Designing a minibinder against a Vagococcus thioesterase-like protein

A phenylalanine on a helix marks the site, which also takes in a neighbouring helix, an acidic loop and an exposed strand edge. The target is the fluoroacetyl-CoA-specific thioesterase-like domain-containing protein from Vagococcus, and the binder has 94 residues. Every structure and outcome here is computed; nothing is measured.

Target sequence: MDIKIGTRYEKDILVTEKNVASKFDKDLPSVFSTPDMIAEMEDTCYQLLKKIIPTELTSVGTHVNVSHEKGIVIGDTTTVTAEVIEVDRKRITFAVKAMFNDEIVGQGTHERFIIKK

Starting binder: DLDKTRTAAANGVYFRLEADDDVDVDVEVKPGPTDADGNASVDATFTIEDDDDRLTITARVTVSPSGRVSIDATSRPSSGKYFNYDLPFHFRRR

Predicted complex (target, then binder):
Amino acid sequence: MDIKIGTRYEKDILVTEKNVASKFDKDLPSVFSTPDMIAEMEDTCYQLLKKIIPTELTSVGTHVNVSHEKGIVIGDTTTVTAEVIEVDRKRITFAVKAMFNDEIVGQGTHERFIIKK
Amino acid sequence: DLDKTRTAAANGVYFRLEADDDVDVDVEVKPGPTDADGNASVDATFTIEDDDDRLTITARVTVSPSGRVSIDATSRPSSGKYFNYDLPFHFRRR
């Protein structure tokens, strides 16, 4: 399999009552939650690899180093982008970013390791 | 089970691990460093066991005085079985 540095994948995430911080505690604001942002960043990297690697293989997340910089509210849509920035055998590193209206919602790096199913 | 989705420290820091009922999850949370700029951190270790499989996740969550959250988390599967993790901590100074 041939995974190229610079390969990109993105998806749009609608903020709803199901992915805001107030679902954890009513005293928290109804803004896109940090755990959901990270989950969507991981999934974007996962889906990127799934399109490339053979069906008998999958990937697992091994490292996340991200910052959550701005809150966005129910009804906003953030675009989450993954880009391959390093390939070391089965270890793949991604730059990840969540954007809304040209502002950075969150960003950082994620590492996945390719394994047999 | 939401009880395995730990809350830590003031300000409702949540980490969330969706686990089947038959998956054992152990969570250890410790105070991390606080630097001169007031950035406070929490260190967490998750041990997840499912029959013969074991996964350890270590995480450091750092919160700035302005509320910016940074997460640095690493997982190490011992048996090749994997879990996606999305376990941020949010630590805030009093």
């Amino acid at each position: 399999m041939d995974i190229k540095i610079g390969t990109r994948y993105e998806k749009d995430i609608l903020v709803t009552e199901k992915n805001v911080a107030s679902k954890f505690d009513k005293d928290l604001p109804s803004v896109f939650s940090t755990p959901d942002m990270i989950a969507e960043m991981e999934d974007t990297c996962y889906q990127l690899l799934k399109k490339i690697i053979p069906t008998e293989l999958t990937s697992v997340g091994t490292h996340v180093n991200v910052s959550h910089e701005k809150g966005i509210v129910i009804g906003d849509t953030t675009t989450v982008t993954a880009e391959v920035i390093e390939v070391d055998r089965k270890r793949i590193t991604f730059a990840v970013k969540a954007m809304f209206n040209d502002e950075i919602v969150g960003q950082g790096t994620h590492e996945r390791f390719i394994i047999k199913k | 089970d939401l009880d395995k989705t730990r809350t830590a420290a003031a300000n409702g820091v949540y980490f969330r691990l969706e686990a089947d009922d038959d998956v054992d999850v152990d969570v250890e949370v410790k105070p991390g460093p606080t630097d001169a700029d007031g950035n406070a951190s929490v260190d967490a270790t998750f041990t997840i066991e499912d029959d013969d499989d074991r996964l350890t996740i270590t995480a450091r969550v750092t919160v700035s005085p302005s509320g910016r959250v940074s997460i640095d988390a690493t997982s190490r599967p011992s048996s090749g079985k994997y879990f996606n993790y999305d376990l941020p901590f949010h630590f805030r100074r009093r």

At the start, binder strand 6 pairs with the target's edge, V69, I71, A73 and S75 making backbone hydrogen bonds to target H68, V66, V64 and T62 respectively. Each mutant is made from the running best, which changes only where stated.

Mutant 1. Relative to the start, would I71W/P88H be expected to raise or lower binding? Result: Raise it, most likely. Binder W71 keeps the isoleucine's contact with target I38 and also reaches V64, while H88, on strand 7, meets target F24 where proline had no steady partner. The pose shifts, and binder F89 gains target T34. Better nonpolar coverage may explain the gain, though neither mutation is isolated. Both enter the running best.

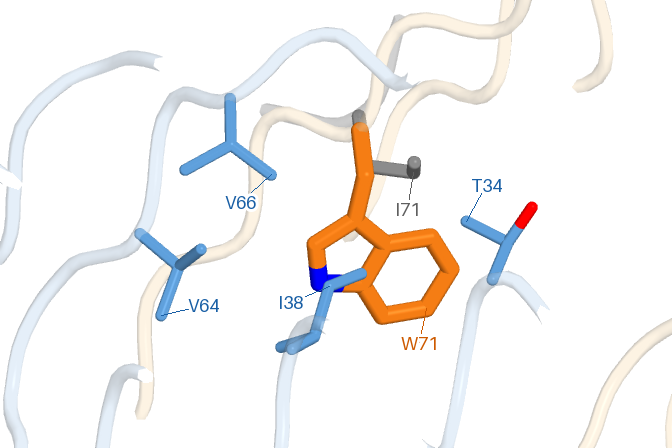
I71W beside target I38 and V64, with the old side chain gray, the new one orange and target residues blue. In every panel, a dashed line is a polar contact in that particular model; the text goes by what most predictions agree on, which may be fewer bonds.

Mutant 2. How would one characterise the effect of T74R/H88L? Result: Unfavourable; predicted binding suffers. On strand 6, T74 only grazes the target, whereas R74 hydrogen-bonds to target H63 and pairs with E111. L88 still meets target F24. Repulsion from nearby target R91, or loss of the histidine, may outweigh the new bonds.

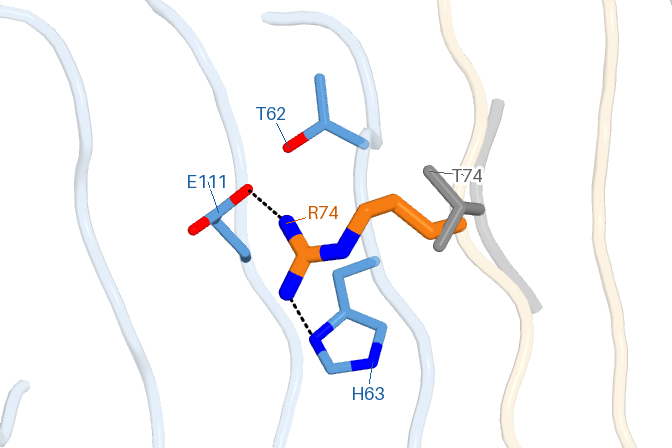
T74R with target T62, H63 and E111.

Mutant 3. Would R68I/R92Y be expected to bind less well than the running best? Result: Yes, far weaker binding is predicted. The salt bridges from strand residue R68 to target E69 and from loop residue R92 to target D25 become impossible, and no reliable complex emerges. These acidic patches probably favour positive partners.

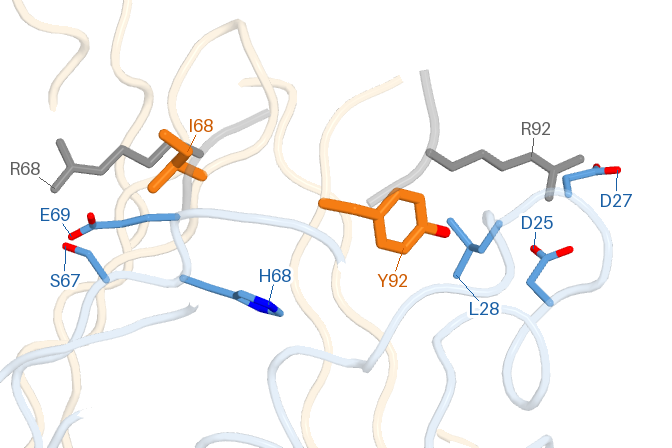
R68I/R92Y with target D25, D27, S67 and E69.

Mutant 4. Does A73F compromise recognition of the target? Result: Yes, modelled recognition is compromised. The backbone bond to target V64 survives, but binder W71 loses V64 and touches T34, suggesting that the added ring crowds its neighbour on strand 6.

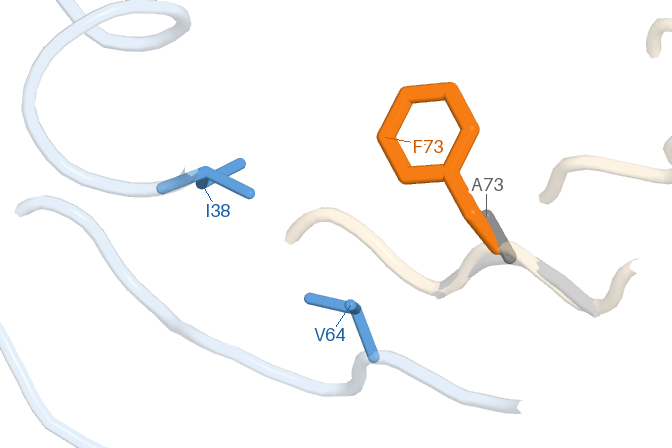
A73F with target I38 and V64.

Mutant 5. Would D72R be expected to raise or lower binding? Result: Lower it sharply, most likely. Binder D72 hydrogen-bonds to target H63 and rests against N65; with arginine, the binder cannot be placed with confidence. A long cation seems a poor substitute for this short hydrogen-bond acceptor.

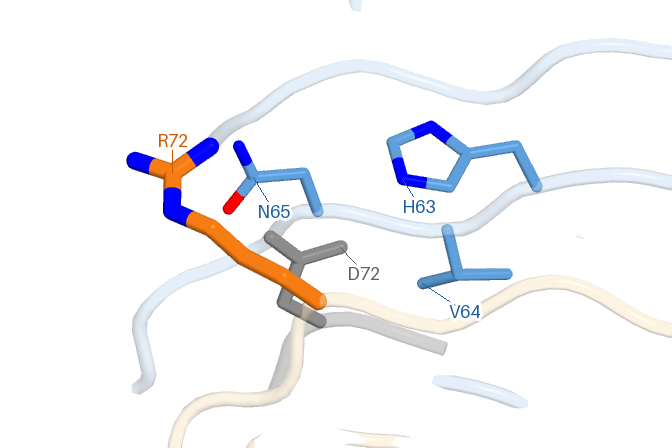
D72R laid onto the earlier pose, near target H63 and N65.

Mutant 6. What is the effect of V69F/S70F/T74Y on binding? Result: Very unfavourable, by prediction. F69 retains the backbone bond to target H68, F70 lies against S67 as serine did, and Y74 makes fuller contact with H63. Binder R68 loses its hydrogen bond to target S67, but the contacts hardly explain so large a fall.

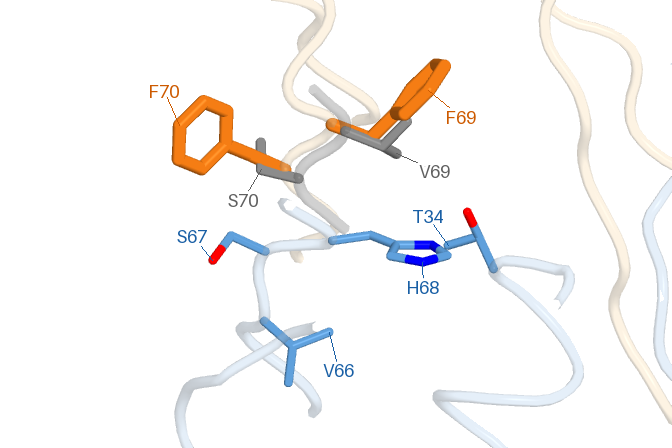
V69F/S70F with target T34, S67 and H68.

Mutant 7. Would T5I/A40R/Y82M be expected to bind less well? Result: No, better binding is predicted. Loop residue Y82 has no steady contact at this stage, whereas the flexible M82 settles on target V60. Positions 5 and 40, on strands 1 and 4, engage the target neither before nor after. Binder V69 and S75 also gain packing against target T34 and T62, while contacts with S67 are lost. Methionine is a plausible but unproven cause, and all three mutations join the running best.

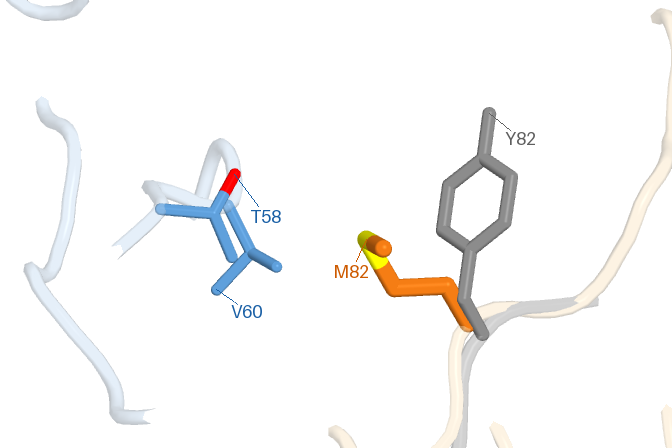
Y82M with target T58 and V60.

Mutant 8. Does T74R/S75P/F89H compromise recognition? Result: Yes, severely in the model, which finds no dependable pose. Proline lacks the amide hydrogen with which S75 can bond to target T62, and histidine puts a polar ring where F89 covers target T34, P35 and I38. Either could be costly, as could arginine at the lightly engaged position 74.

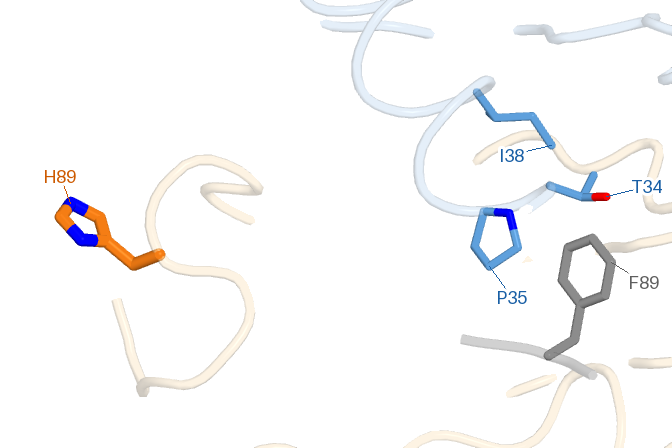
F89H laid onto the earlier pose, near target T34, P35 and I38.

Mutant 9. Would W71I/T74R/H88P be expected to raise or lower binding? Result: Lower it greatly, most likely. I71 keeps target I38 but loses V64, P88 gives up F24, and packing against T34 and T62 recedes. R74 again bonds to target H63 and E111, apparently without making up the difference.

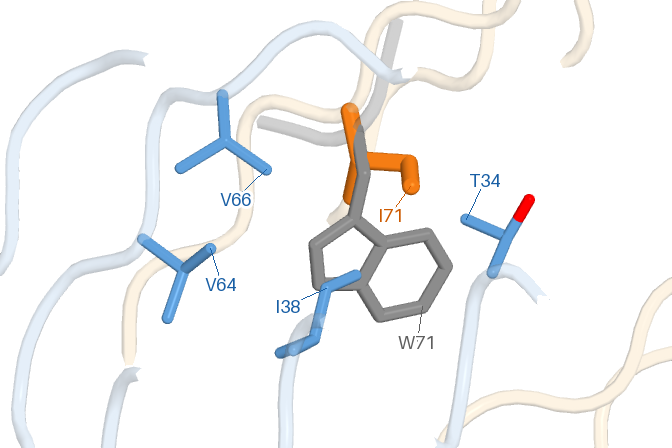
W71I with target I38, V64 and V66.

Mutant 10. How would one characterise the effect of L87S? Result: Unfavourable; predicted binding suffers heavily. Neither residue has a steady target contact, yet the pose shifts, binder H88 and H90 leave target F24, and F89 leaves T34. The leucine may hold strand 7 in position from within the binder.

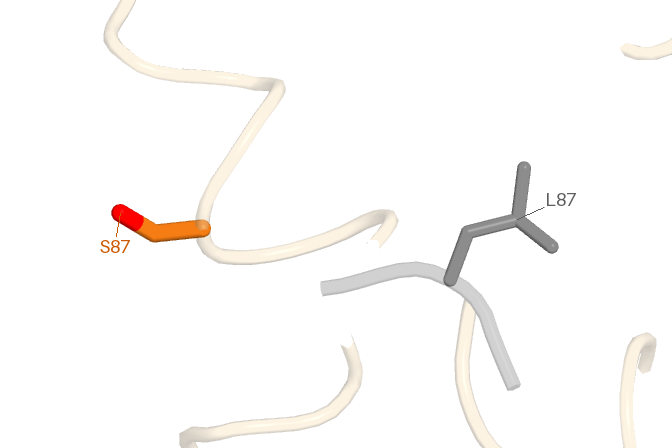
L87S, with the old binder laid onto the new pose and no target residue near enough to draw.

Mutant 11. Would V69Y be expected to bind less well? Result: Yes, much weaker binding is predicted. Tyrosine preserves the backbone bond to target H68 but loses valine's packing against T34. A large ring probably fits this spot poorly.

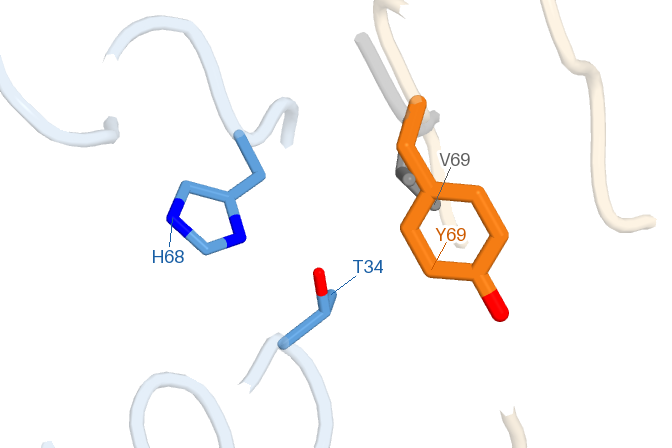
V69Y with target T34 and H68.

Mutant 12. Does A73V/S75N/H88N compromise recognition? Result: Yes, predicted recognition is badly compromised, leaving no trustworthy pose. The mutations enlarge two residues paired with target V64 and T62 and remove the ring that meets F24. Crowding and lost packing may both contribute.

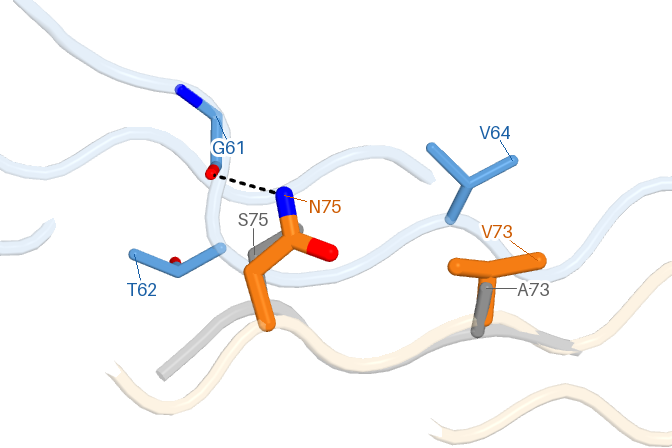
A73V/S75N with target G61, T62 and V64.

Mutant 13. Would A73M/S75P be expected to raise or lower binding? Result: Lower it steeply, most likely. The original residues pair with target V64 and T62, while the mutant has no settled placement. Bulk at 73 and a strand-breaking proline at 75 are both plausible causes.

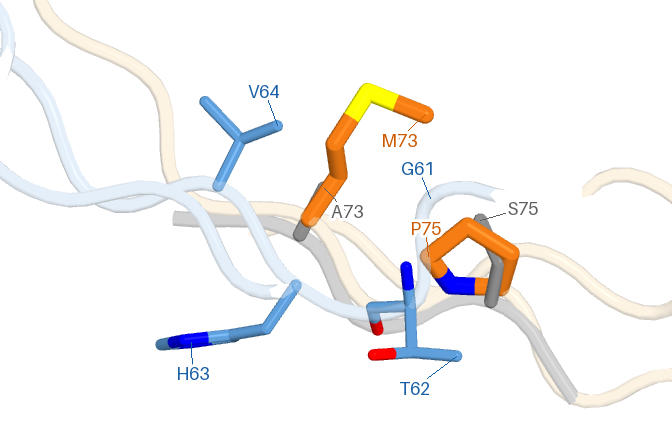
A73M/S75P laid onto the earlier pose, near target T62 and V64.

Mutant 14. What is the effect of V69T/M82V? Result: Unfavourable; computed binding suffers. Threonine resembles valine in shape but is more polar, and it loses target T34. The shorter V82 only brushes target V60. Either loss of packing could account for the decline.

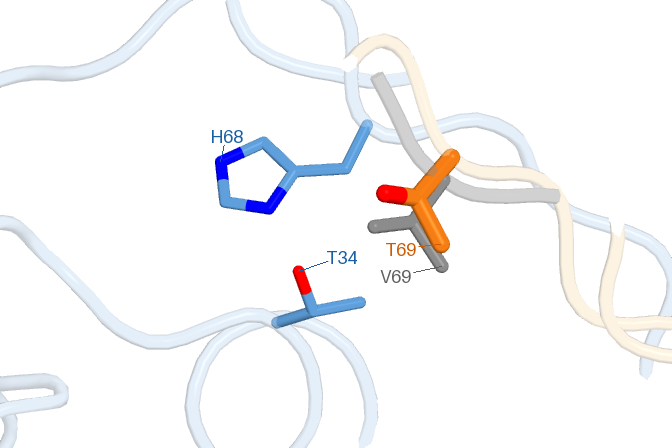
V69T with target T34 and H68.

Mutant 15. Would V69S/W71V/T74Q be expected to bind less well? Result: Yes, weaker binding is predicted. Backbone pairing holds, but S69 loses target T34 and V71 loses V64, while Q74 stays as marginal as threonine. Reduced packing is a likely cause, though this mutant cannot show where it matters.

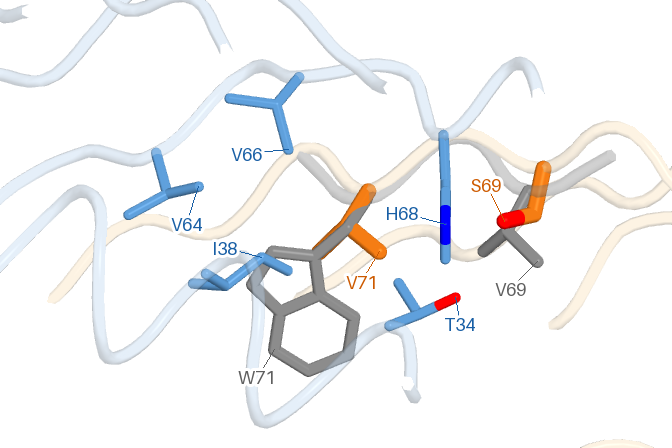
V69S/W71V with target T34, I38, V64 and H68.

Mutant 16. Does S70N/F91Y compromise recognition? Result: No, predicted recognition is essentially unaffected. Where S70 makes only glancing contact, N70 hydrogen-bonds to target N65, S67 and the V66 backbone. On strand 7, either ring at 91 merely skims target L28. The new bonds may just replace bonds to water.

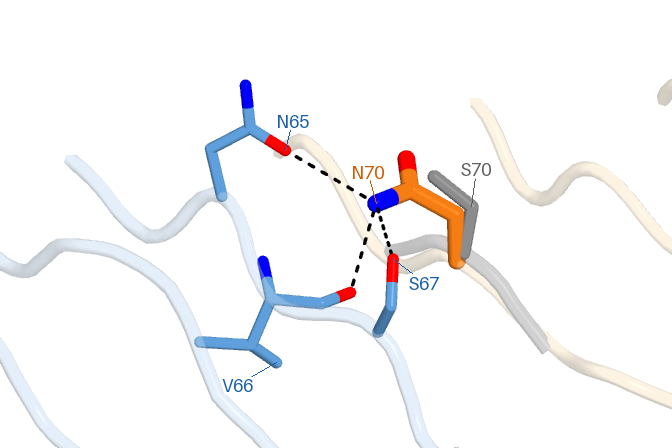
S70N with target N65, V66 and S67.

Mutant 17. Would W71S be expected to raise or lower binding? Result: Lower it drastically, most likely. Tryptophan covers target I38 and V64, and with a small polar serine no convincing complex forms. This patch appears to need a hydrophobic partner.

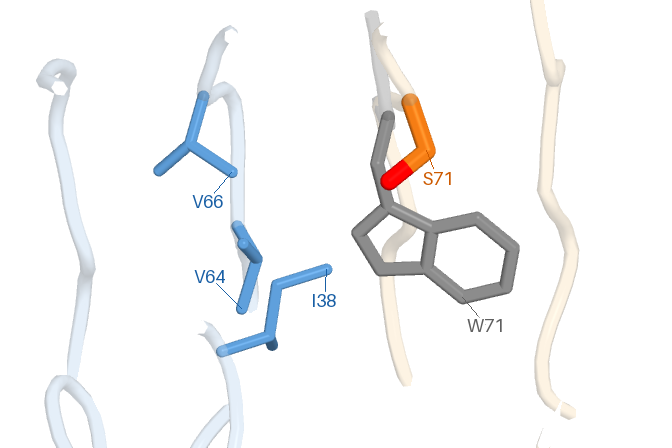
W71S laid onto the earlier pose, near target I38, V64 and V66.

Mutant 18. How would one characterise the effect of S70D? Result: Favourable; predicted binding improves. Aspartate, like serine, scarcely touches target V66 and S67, so the contacts do not explain the gain. S70D joins the running best.

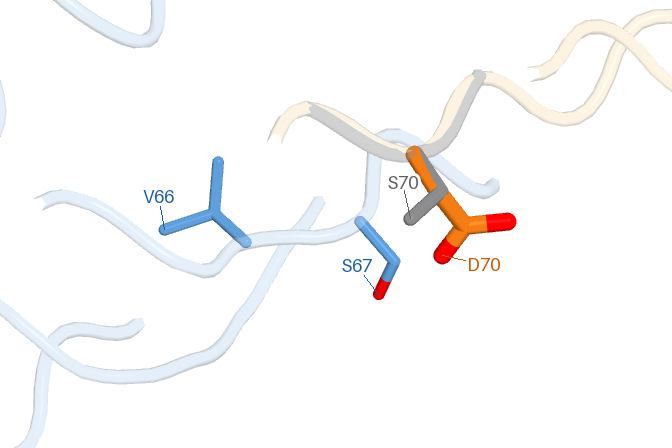
S70D with target V66 and S67.

Mutant 19. Would W71V be expected to bind less well? Result: No, comparable binding is predicted. Valine keeps target I38 and the backbone bond to V66, although it loses V64 and binder D72 slips off N65. Hydrophobic character seems to matter more than size here, which casts suspicion on the other mutations in mutant 15. The running best retains W71.

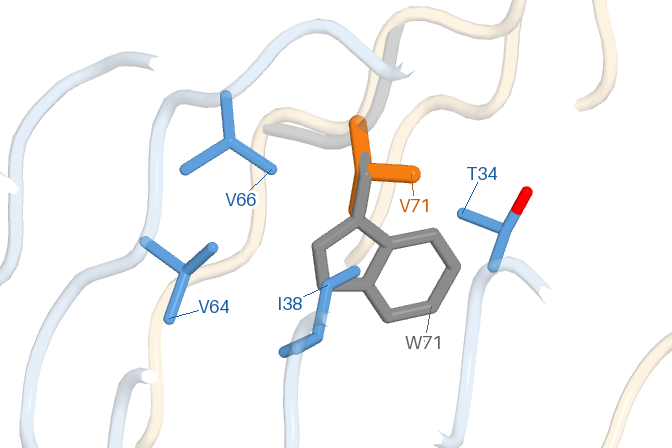
W71V with target I38, V64 and V66.

The best design overall is mutant 18, carrying T5I/A40R/S70D/I71W/Y82M/P88H. It is predicted to bind far better than the start, with a confidently modelled interface.

Final binder: DLDKIRTAAANGVYFRLEADDDVDVDVEVKPGPTDADGNRSVDATFTIEDDDDRLTITARVTVSPSGRVDWDATSRPSSGKMFNYDLHFHFRRR

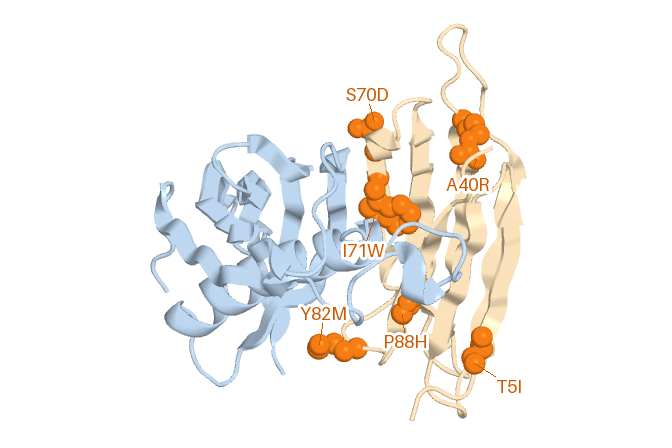
The final complex, with the target pale blue, the binder pale orange and side chains that differ from the start as orange spheres.

What does this target want from a binder? The predictions favour a strand whose backbone, at positions 69, 71, 73 and 75, pairs with target H68, V66, V64 and T62. Along it they favour valine at 69 against target T34, a hydrophobic residue such as tryptophan or valine at 71 against I38, and aspartate at 72 for H63. Alanine at 73 and serine at 75 are best kept, and aspartate helps at 70 for reasons that remain unclear.

Beside that strand, the favoured design places F89 over target T34, P35 and I38, H88 and H90 against target F24, and R92 by target D25 and D27. It also keeps L87 and M82, though neither is among the final steady contacts.

Single mutations argue against aromatic bulk at 69 or 73, arginine at 72, and serine at 71 or 87. The case against proline at 75, arginine at 74, polar residues at 69 and removal of binder R68 and R92 rests only on combined mutations. Extra hydrogen bonds do not by themselves ensure better predicted binding.